The target was a long-chain-fatty-acid–CoA ligase, an enzyme that activates fatty acids by joining them to coenzyme A. The binding site was a largely helical surface, bordered by a short strand and loops, that mixed acidic, polar and hydrophobic side chains. All structures and binding effects described here were computed, not measured.

Target sequence, possibly a single domain of the enzyme: MYFNSGDLVKIDDEGFIFFQDRIGDTFRWKGENVATTEVADHLLTVDFIEEANVYGVKVPGHEGRIGMAALKLKENMDFDGKAFYQHVKNYLPSYARPRFVRIQDALVVTSTFKQMKAKLAEEGFNPALIKDPLFYLEDNKGYIPMTQEIFNCIAEGRLRL

Starting minibinder of 63 residues: DEEEMTEEERREFRALLRAYLRARSRGEPVSPELKEALIRFFRRLPYYRRFNRPIYELLLADQ

In silico complex, binder last:
């Protein structure tokens, strides 16, 4: 079963796998190309994740885009930041690990995958603009809640990404 | 990416990779046949080998 472009990649316990994009969108971070569908495929193997949309966001003062994931959790499950961190640390290279994660109740499925990703990328990672639970990957600590202070440090170039 | 997979090969590679990741995250055993099949794919696919370098290194250490 296969949805039109714009559908999210997901895996269920029934063993059926749906993915849209063998050539999917890429973003470039620190000279490395990141295929968003490949990162999403990895994230979907984490038990509490139902849907994942991976995209690049602009960071003030940096060339390219850094990775971000919008996640829908399985029903009645919470975001386990430690488990998520162990997965990305163990199985993804550092440049491909989502630096920011937002948790959404439902990932909007539109007729255009590009339009949805563009809107998410435009919203960026500013906690003042995003009402969803938002997390930041702090090296060696894992995924911690995103705060205005962390955002300000990033925007002012005071955190190494 | 200089190498292309047939659609059948792509499905096989992704299924093997997902099975490996699920087994590892759950602490379940991974069959030697699955590991060898993944290694063969990674040797042919430079982009996927670089992108999945942590997995590839684990597979080689298990040999």
């Amino acid at each position: 079963m296969y949805f039109n472009s714009g559908d999210l990649v997901k895996i269920d316990d029934e063993g059926f796998i749906f993915f849209q994009d063998r050539i999917g969108d890429t973003f470039r971070w620190k000279g490395e190309n990141v295929a968003t569908t490949e990162v999403a495929d990895h994230l979907l193997t984490v038990d509490f994740i139902e849907e994942a949309n991976v995209y690049g966001v602009k960071v003030p003062g940096h060339e390219g885009r850094i990775g971000m994931a919008a996640l829908k959790l399985k029903e009645n499950m919470d975001f386990d930041g430690k488990a998520f961190y162990q997965h990305v640390k163990n199985y993804l290279p550092s440049y491909a690990r989502p630096r920011f994660v937002r948790i959404q109740d439902a990932l909007v499925v539109t007729s255009t995958f590009k339009q949805m990703k563009a809107k998410l990328a435009e919203e960026g990672f500013n906690p003042a603009l995003i009402k969803d639970p938002l997390f930041y990957l702090e090296d060696n600590k894992g995924y911690i809640p995103m705060t205005q202070e962390i955002f300000n440090c990033i925007a002012e170039g005071r955190l190494r990404l | 990416d200089e190498e292309e997979m047939t659609e059948e090969e792509r499905r096989e590679f992704r299924a093997l990779l997902r099975a490996y990741l699920r087994a590892r995250s759950r602490g379940e055993p991974v069959s030697p046949e699955l590991k060898e099949a993944l290694i063969r794919f990674f040797r042919r696919l430079p982009y996927y080998r670089r992108f999945n370098r942590p997995i590839y290194e684990l597979l080689l250490a298990d040999q």

In the starting model, binder helix 1 lay against target Glu38, Asp41, His42, Thr45 and Tyr91. Helix 3 reached from the target strand to Ala96, and helix 4 covered target Tyr91 to Pro93. At each step, a script edited the incumbent, the best binder so far.

Step 1 combined Arg10Glu, Arg50Leu and Phe51Trp, and predicted binding was sharply down. In helix 3, binder Phe51 had nestled among target Glu38, Val39, His42, Leu92 and Ala96, while Arg50 paired with target Glu32; binder Arg10 had no stable partner. The variant could not be placed reliably. Tryptophan may have been too bulky, but its effect was not isolated.

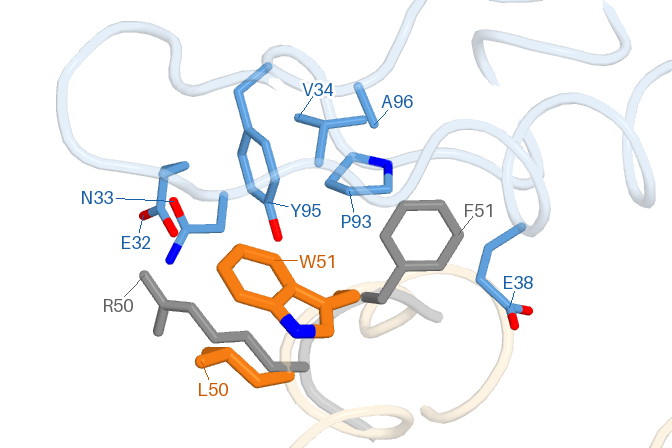
Phe51Trp and Arg50Leu overlaid on the earlier pose near target Glu32, Glu38 and Ala96, with old side chains gray, new ones orange and target residues blue. Each close-up shows one of several predicted models, with close polar atoms joined by dashes; some don't hold up in repeat predictions, and the text doesn't count them.

With Leu17Met, Leu21Pro and Arg22Leu in step 2, the modelled association deteriorated. Along helix 1, binder Leu17 had grazed target His42, Leu21 had rested against target His42, Thr45 and Tyr91, and Arg22 had touched target Thr45. No dependable pose emerged. Proline disrupts helical hydrogen bonding, making it a plausible but unproven cause.

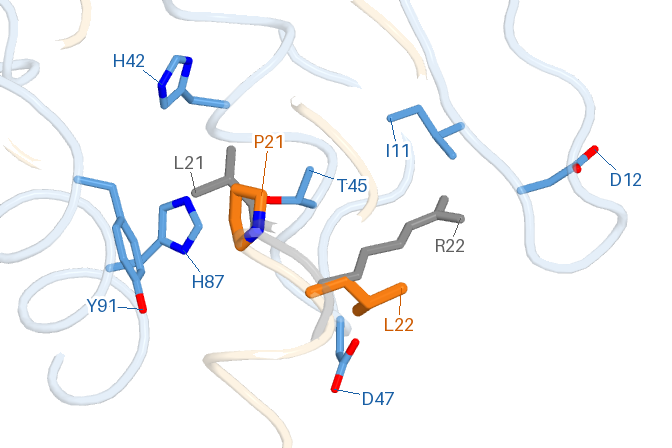
Leu21Pro and Arg22Leu overlaid on the earlier pose near target His42, Thr45 and Tyr91.

For Tyr47Glu in step 3, the computed verdict was neutral. This helix 3 position lost its hydrogen bond to the backbone of target Ala35, and glutamate found no lasting partner. Binder Arg18 gained contact with target Phe18, perhaps compensating. The incumbent was retained.

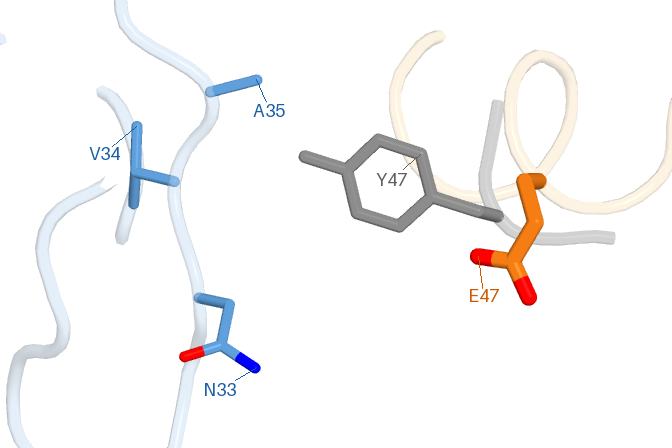
Tyr47Glu beside target Asn33, Val34 and Ala35.

Predicted binding after Leu21Gly in step 4 deteriorated greatly. Glycine removed the side chain that had spanned target His42, Thr45 and Tyr91, and the binder's placement became uncertain. Both lost packing and a more flexible helix 1 could account for this.

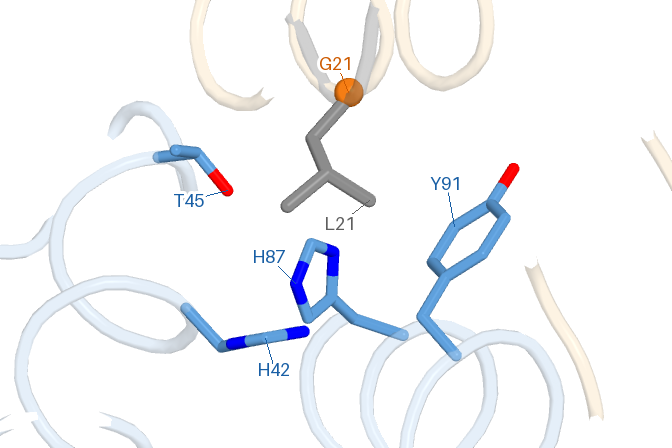
Leu21Gly overlaid on the earlier pose near target His42, Thr45, His87 and Tyr91.

In step 5, Leu21Phe, Ser25Asn and Arg50Ala made predicted binding much weaker. The edits replaced the same leucine, a helix 1 serine that skimmed target Thr45 and Tyr91, and the arginine paired with target Glu32. No reliable complex resulted. A rigid ring may have fitted poorly in leucine's place, although the other edits could have contributed.

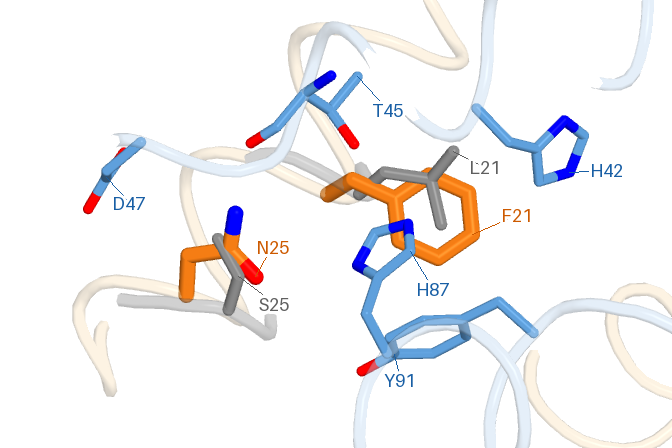
Leu21Phe and Ser25Asn overlaid on the earlier pose near target His42, Thr45 and Tyr91.

Step 6 introduced Asp1Gln, and predicted binding was up, making this variant the incumbent. The edit removed a negative charge from the binder's N-terminal loop. Neither residue engaged the target consistently, so the contacts did not explain the gain.

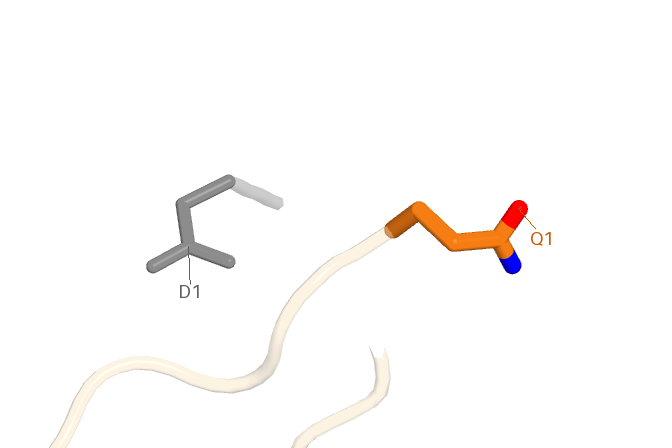
Asp1Gln, with the old binder overlaid on the new pose and no target residue near enough to draw.

With Arg11Gln, Tyr47Asp and Arg50Asp in step 7, the modelled association weakened. Binder Tyr47 had hydrogen-bonded to the backbone of target Asn33 and Ala35, and Arg50 had formed a salt bridge with target Glu32. Neither aspartate held a contact, and binder Gln11 only brushed target Phe19. Losing both attachments while adding negative charge near an acidic surface may have been responsible.

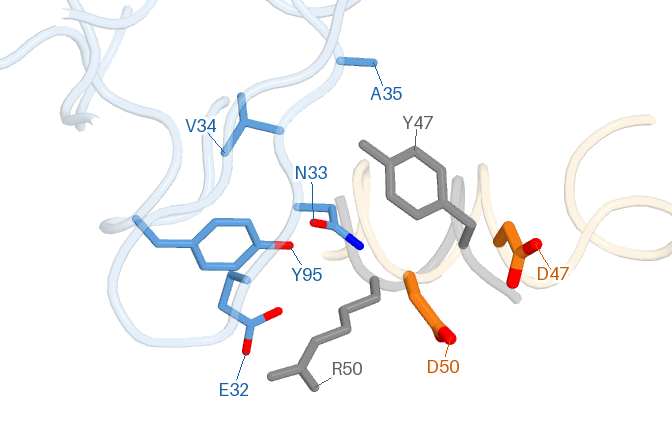
Tyr47Asp and Arg50Asp beside target Glu32, Asn33 and Ala35.

For Pro54Ala in step 8, the computed verdict was strongly unfavorable. Binder Pro54, in helix 4, had lain against target Tyr91 and Leu92, whereas the alanine variant had no trustworthy pose. The proline ring may have supplied both packing surface and a useful backbone restraint.

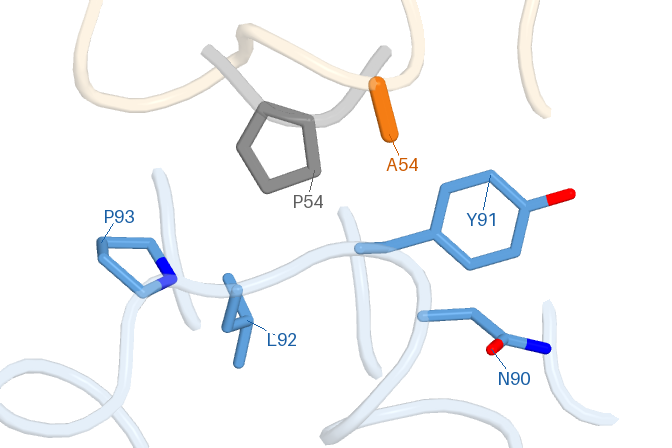
Pro54Ala beside target Tyr91, Leu92 and Pro93.

Predicted binding after Arg22Tyr in step 9 fell steeply. In this incumbent, binder Arg22 formed a salt bridge with target Glu14, which neutral tyrosine could not reproduce. That loss or the ring's shape may have mattered, but the variant's position was too uncertain to tell.

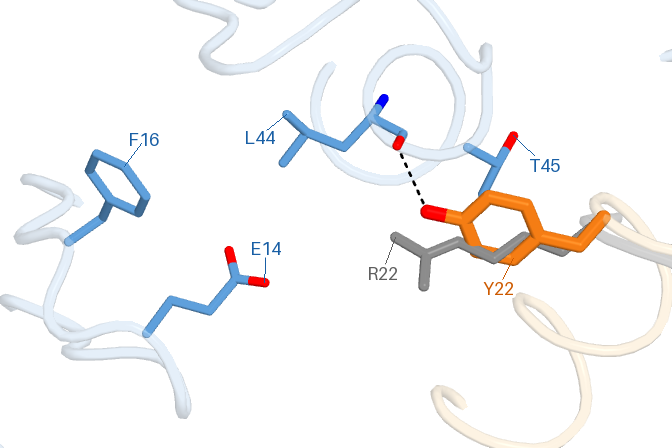
Arg22Tyr beside target Glu14, Leu44 and Thr45.

In step 10, Arg10Asn, Arg24Val and Phe51Val made predicted binding far weaker, leaving no well-defined pose. Binder Arg10 had lacked a regular contact, Arg24 had leaned on target Tyr91, and Phe51 had occupied the patch around target Val39, Leu92 and Ala96. Valine is short and poorly suited to helices, so either valine could have been costly.

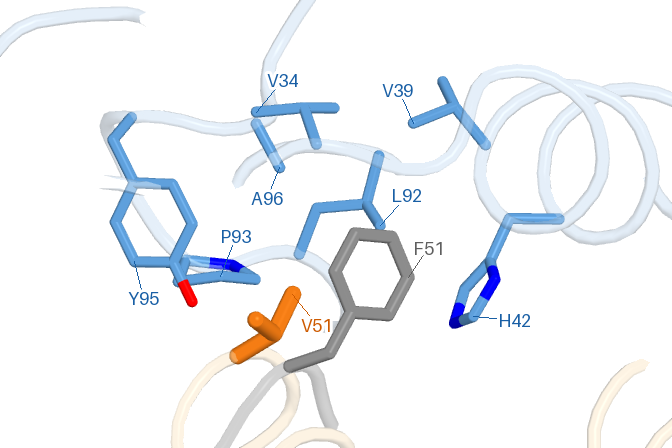
Phe51Val overlaid on the earlier pose near target Val39, His42, Leu92 and Ala96.

Step 11 tested Arg24Phe alone, and predicted binding was far down. The helix 1 arginine had lain against target Tyr91, but with phenylalanine the binder could not be positioned with confidence. A flexible, charged side chain may have suited this location better than a hydrophobic one.

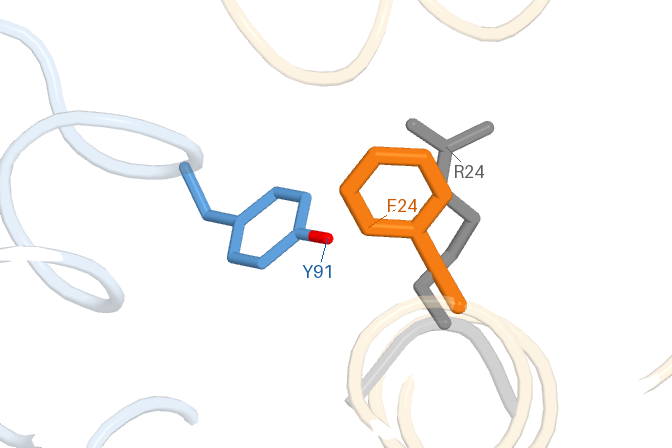
Arg24Phe overlaid on the earlier pose near target Tyr91.

With Phe13Tyr in step 12, the modelled association improved greatly. Binder Phe13, in helix 1, had made no persistent contact, whereas tyrosine packed against target Glu38 and hydrogen-bonded to it. The added hydroxyl, a good donor for a carboxylate, probably drove the gain. Binder Arg18, Tyr47 and Phe51 also gained packing with target Asp41, Ile23 and Pro93, respectively, while binder Leu58 eased away from target Tyr91. This variant became the incumbent.

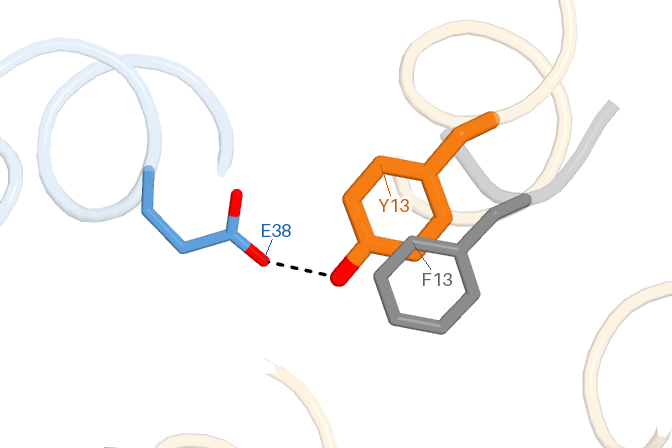
Phe13Tyr beside target Glu38.

For Leu21Ser in step 13, the computed verdict was unfavorable. Serine still touched target Thr45 and Tyr91 and hydrogen-bonded to target His42, but lost leucine's packing on His42 and His87. Binder Ile55 also left target Tyr91. New contacts from binder Leu17, Arg24 and Ser25 apparently could not replace a well-fitted hydrophobic side chain.

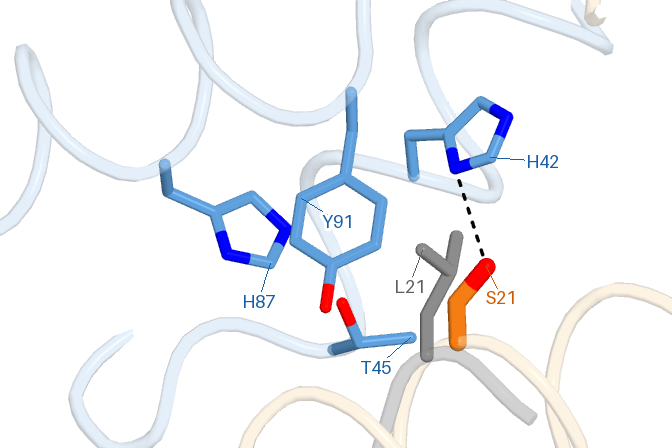
Leu21Ser beside target His42, Thr45, His87 and Tyr91.

Predicted binding after Arg18Ile in step 14 remained comparable, and the edit was not kept. This helix 1 position lost its salt bridge to target Asp41 but still packed against Asp41 and Thr45, while binder Phe51 gained contact with target Val34. Packing therefore seemed more important here than charge.

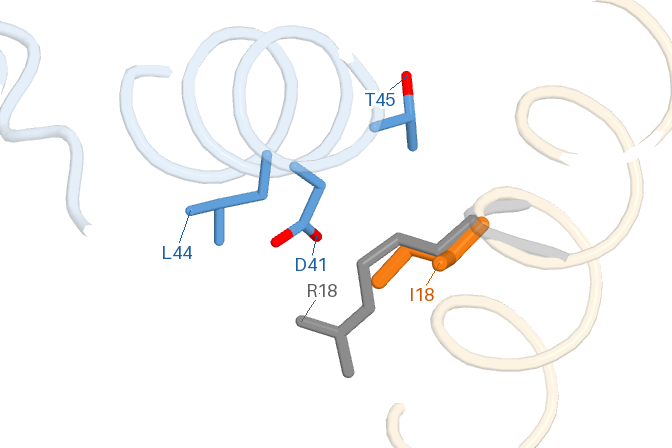
Arg18Ile beside target Asp41, Leu44 and Thr45.

In step 15, Ser25Gln made little difference to predicted binding, and the incumbent stood. Serine had scarcely reached target Thr45, whereas glutamine packed against it and hydrogen-bonded to both Thr45 and His87. The cost of desolvating and ordering a flexible polar side chain may have cancelled the benefit.

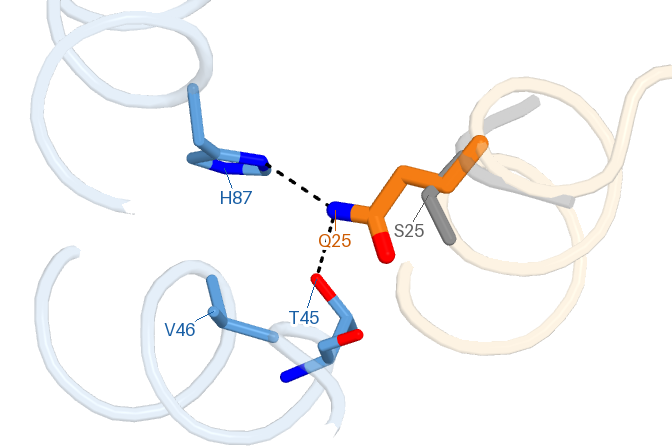
Ser25Gln beside target Thr45, Val46 and His87.

Step 16 introduced Tyr47Leu, and predicted binding dropped sharply. Tyrosine had packed against target Ile23, Asn33 and Ala35 and hydrogen-bonded to the strand backbone. Leucine instead met target Ile17, Phe18 and Phe19 in a shifted pose. Binder Tyr13 lost target Glu38 and binder Arg18 lost packing on target Asp41, although Leu58 regained target Tyr91. Because glutamate had been tolerated here in an earlier incumbent, the shift seemed a likelier cause than the missing hydroxyl alone.

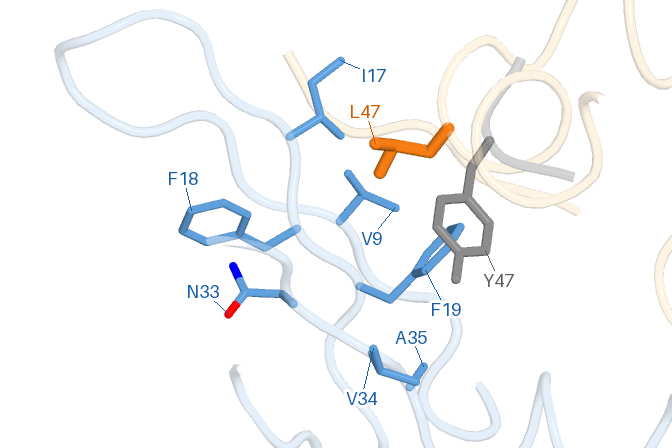
Tyr47Leu with target Ile17, Phe18, Phe19, Asn33 and Ala35.

With Arg18Met, Arg50Asp and Leu58Gln in step 17, the modelled association improved, and all three edits were kept. Binder Met18 gave up the salt bridge to target Asp41 but extended its packing from Asp41 and Thr45 to Leu44. Binder Asp50 lost the pairing with target Glu32, and Gln58, in helix 4, lost a marginal contact with target Tyr91. Methionine's broader packing was a plausible source of the gain, though no variant isolated it.

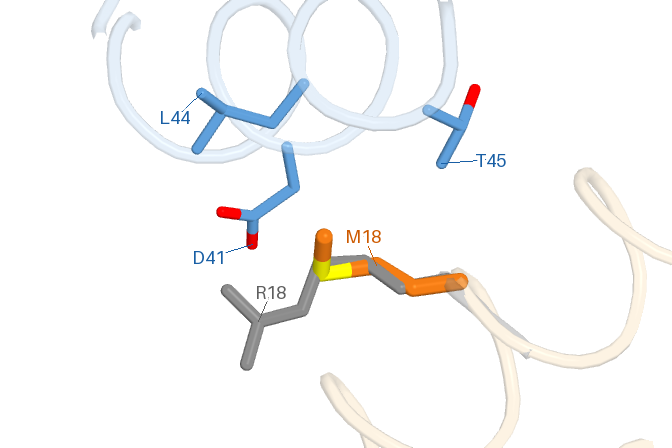
Arg18Met beside target Asp41, Leu44 and Thr45.

This variant was the best overall and was predicted to bind far better than the starting design, with a confidently modelled interface. It carried Asp1Gln, Phe13Tyr, Arg18Met, Arg50Asp and Leu58Gln.

Final sequence: QEEEMTEEERREYRALLMAYLRARSRGEPVSPELKEALIRFFRRLPYYRDFNRPIYEQLLADQ

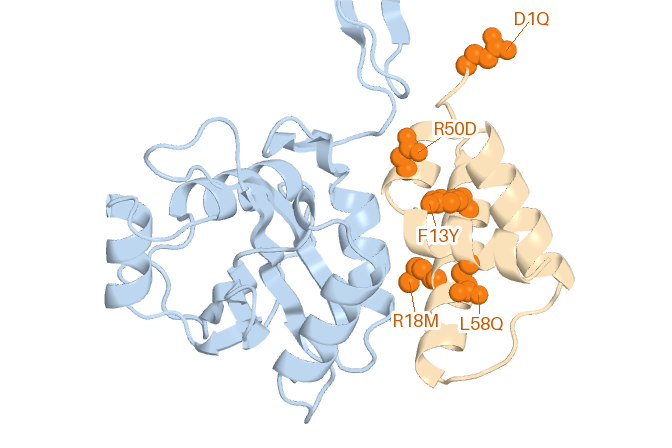
The final complex, with the target pale blue, the binder pale orange and side chains that differ from the start shown as orange spheres.

Overall, the predictions favored closely fitted hydrophobic side chains flanked by well-placed hydrogen bonds. On binder helix 1, this meant tyrosine at position 13 for target Glu38, leucine at 21 for target His42, Thr45, His87 and Tyr91, and a side chain such as methionine at 18 to lie along target Asp41, Leu44 and Thr45. On helix 3, it meant tyrosine at 47 against the target strand and phenylalanine at 51 against target Val39, Leu92 and Ala96, although position 51 was only edited in combinations. Unedited binder Arg14, Tyr48, Asn52 and Ile55 supplied further contacts.

The predictions also favored keeping binder Arg22, Arg24 and Pro54, and preferred glutamine at position 1 for reasons the contacts did not reveal. They disfavored shrinking binder Leu21, placing aromatic rings at 22 or 24, and putting leucine at 47. The salt bridges from binder positions 18 and 50 appeared dispensable, and extra hydrogen bonds from position 25 brought no predicted gain.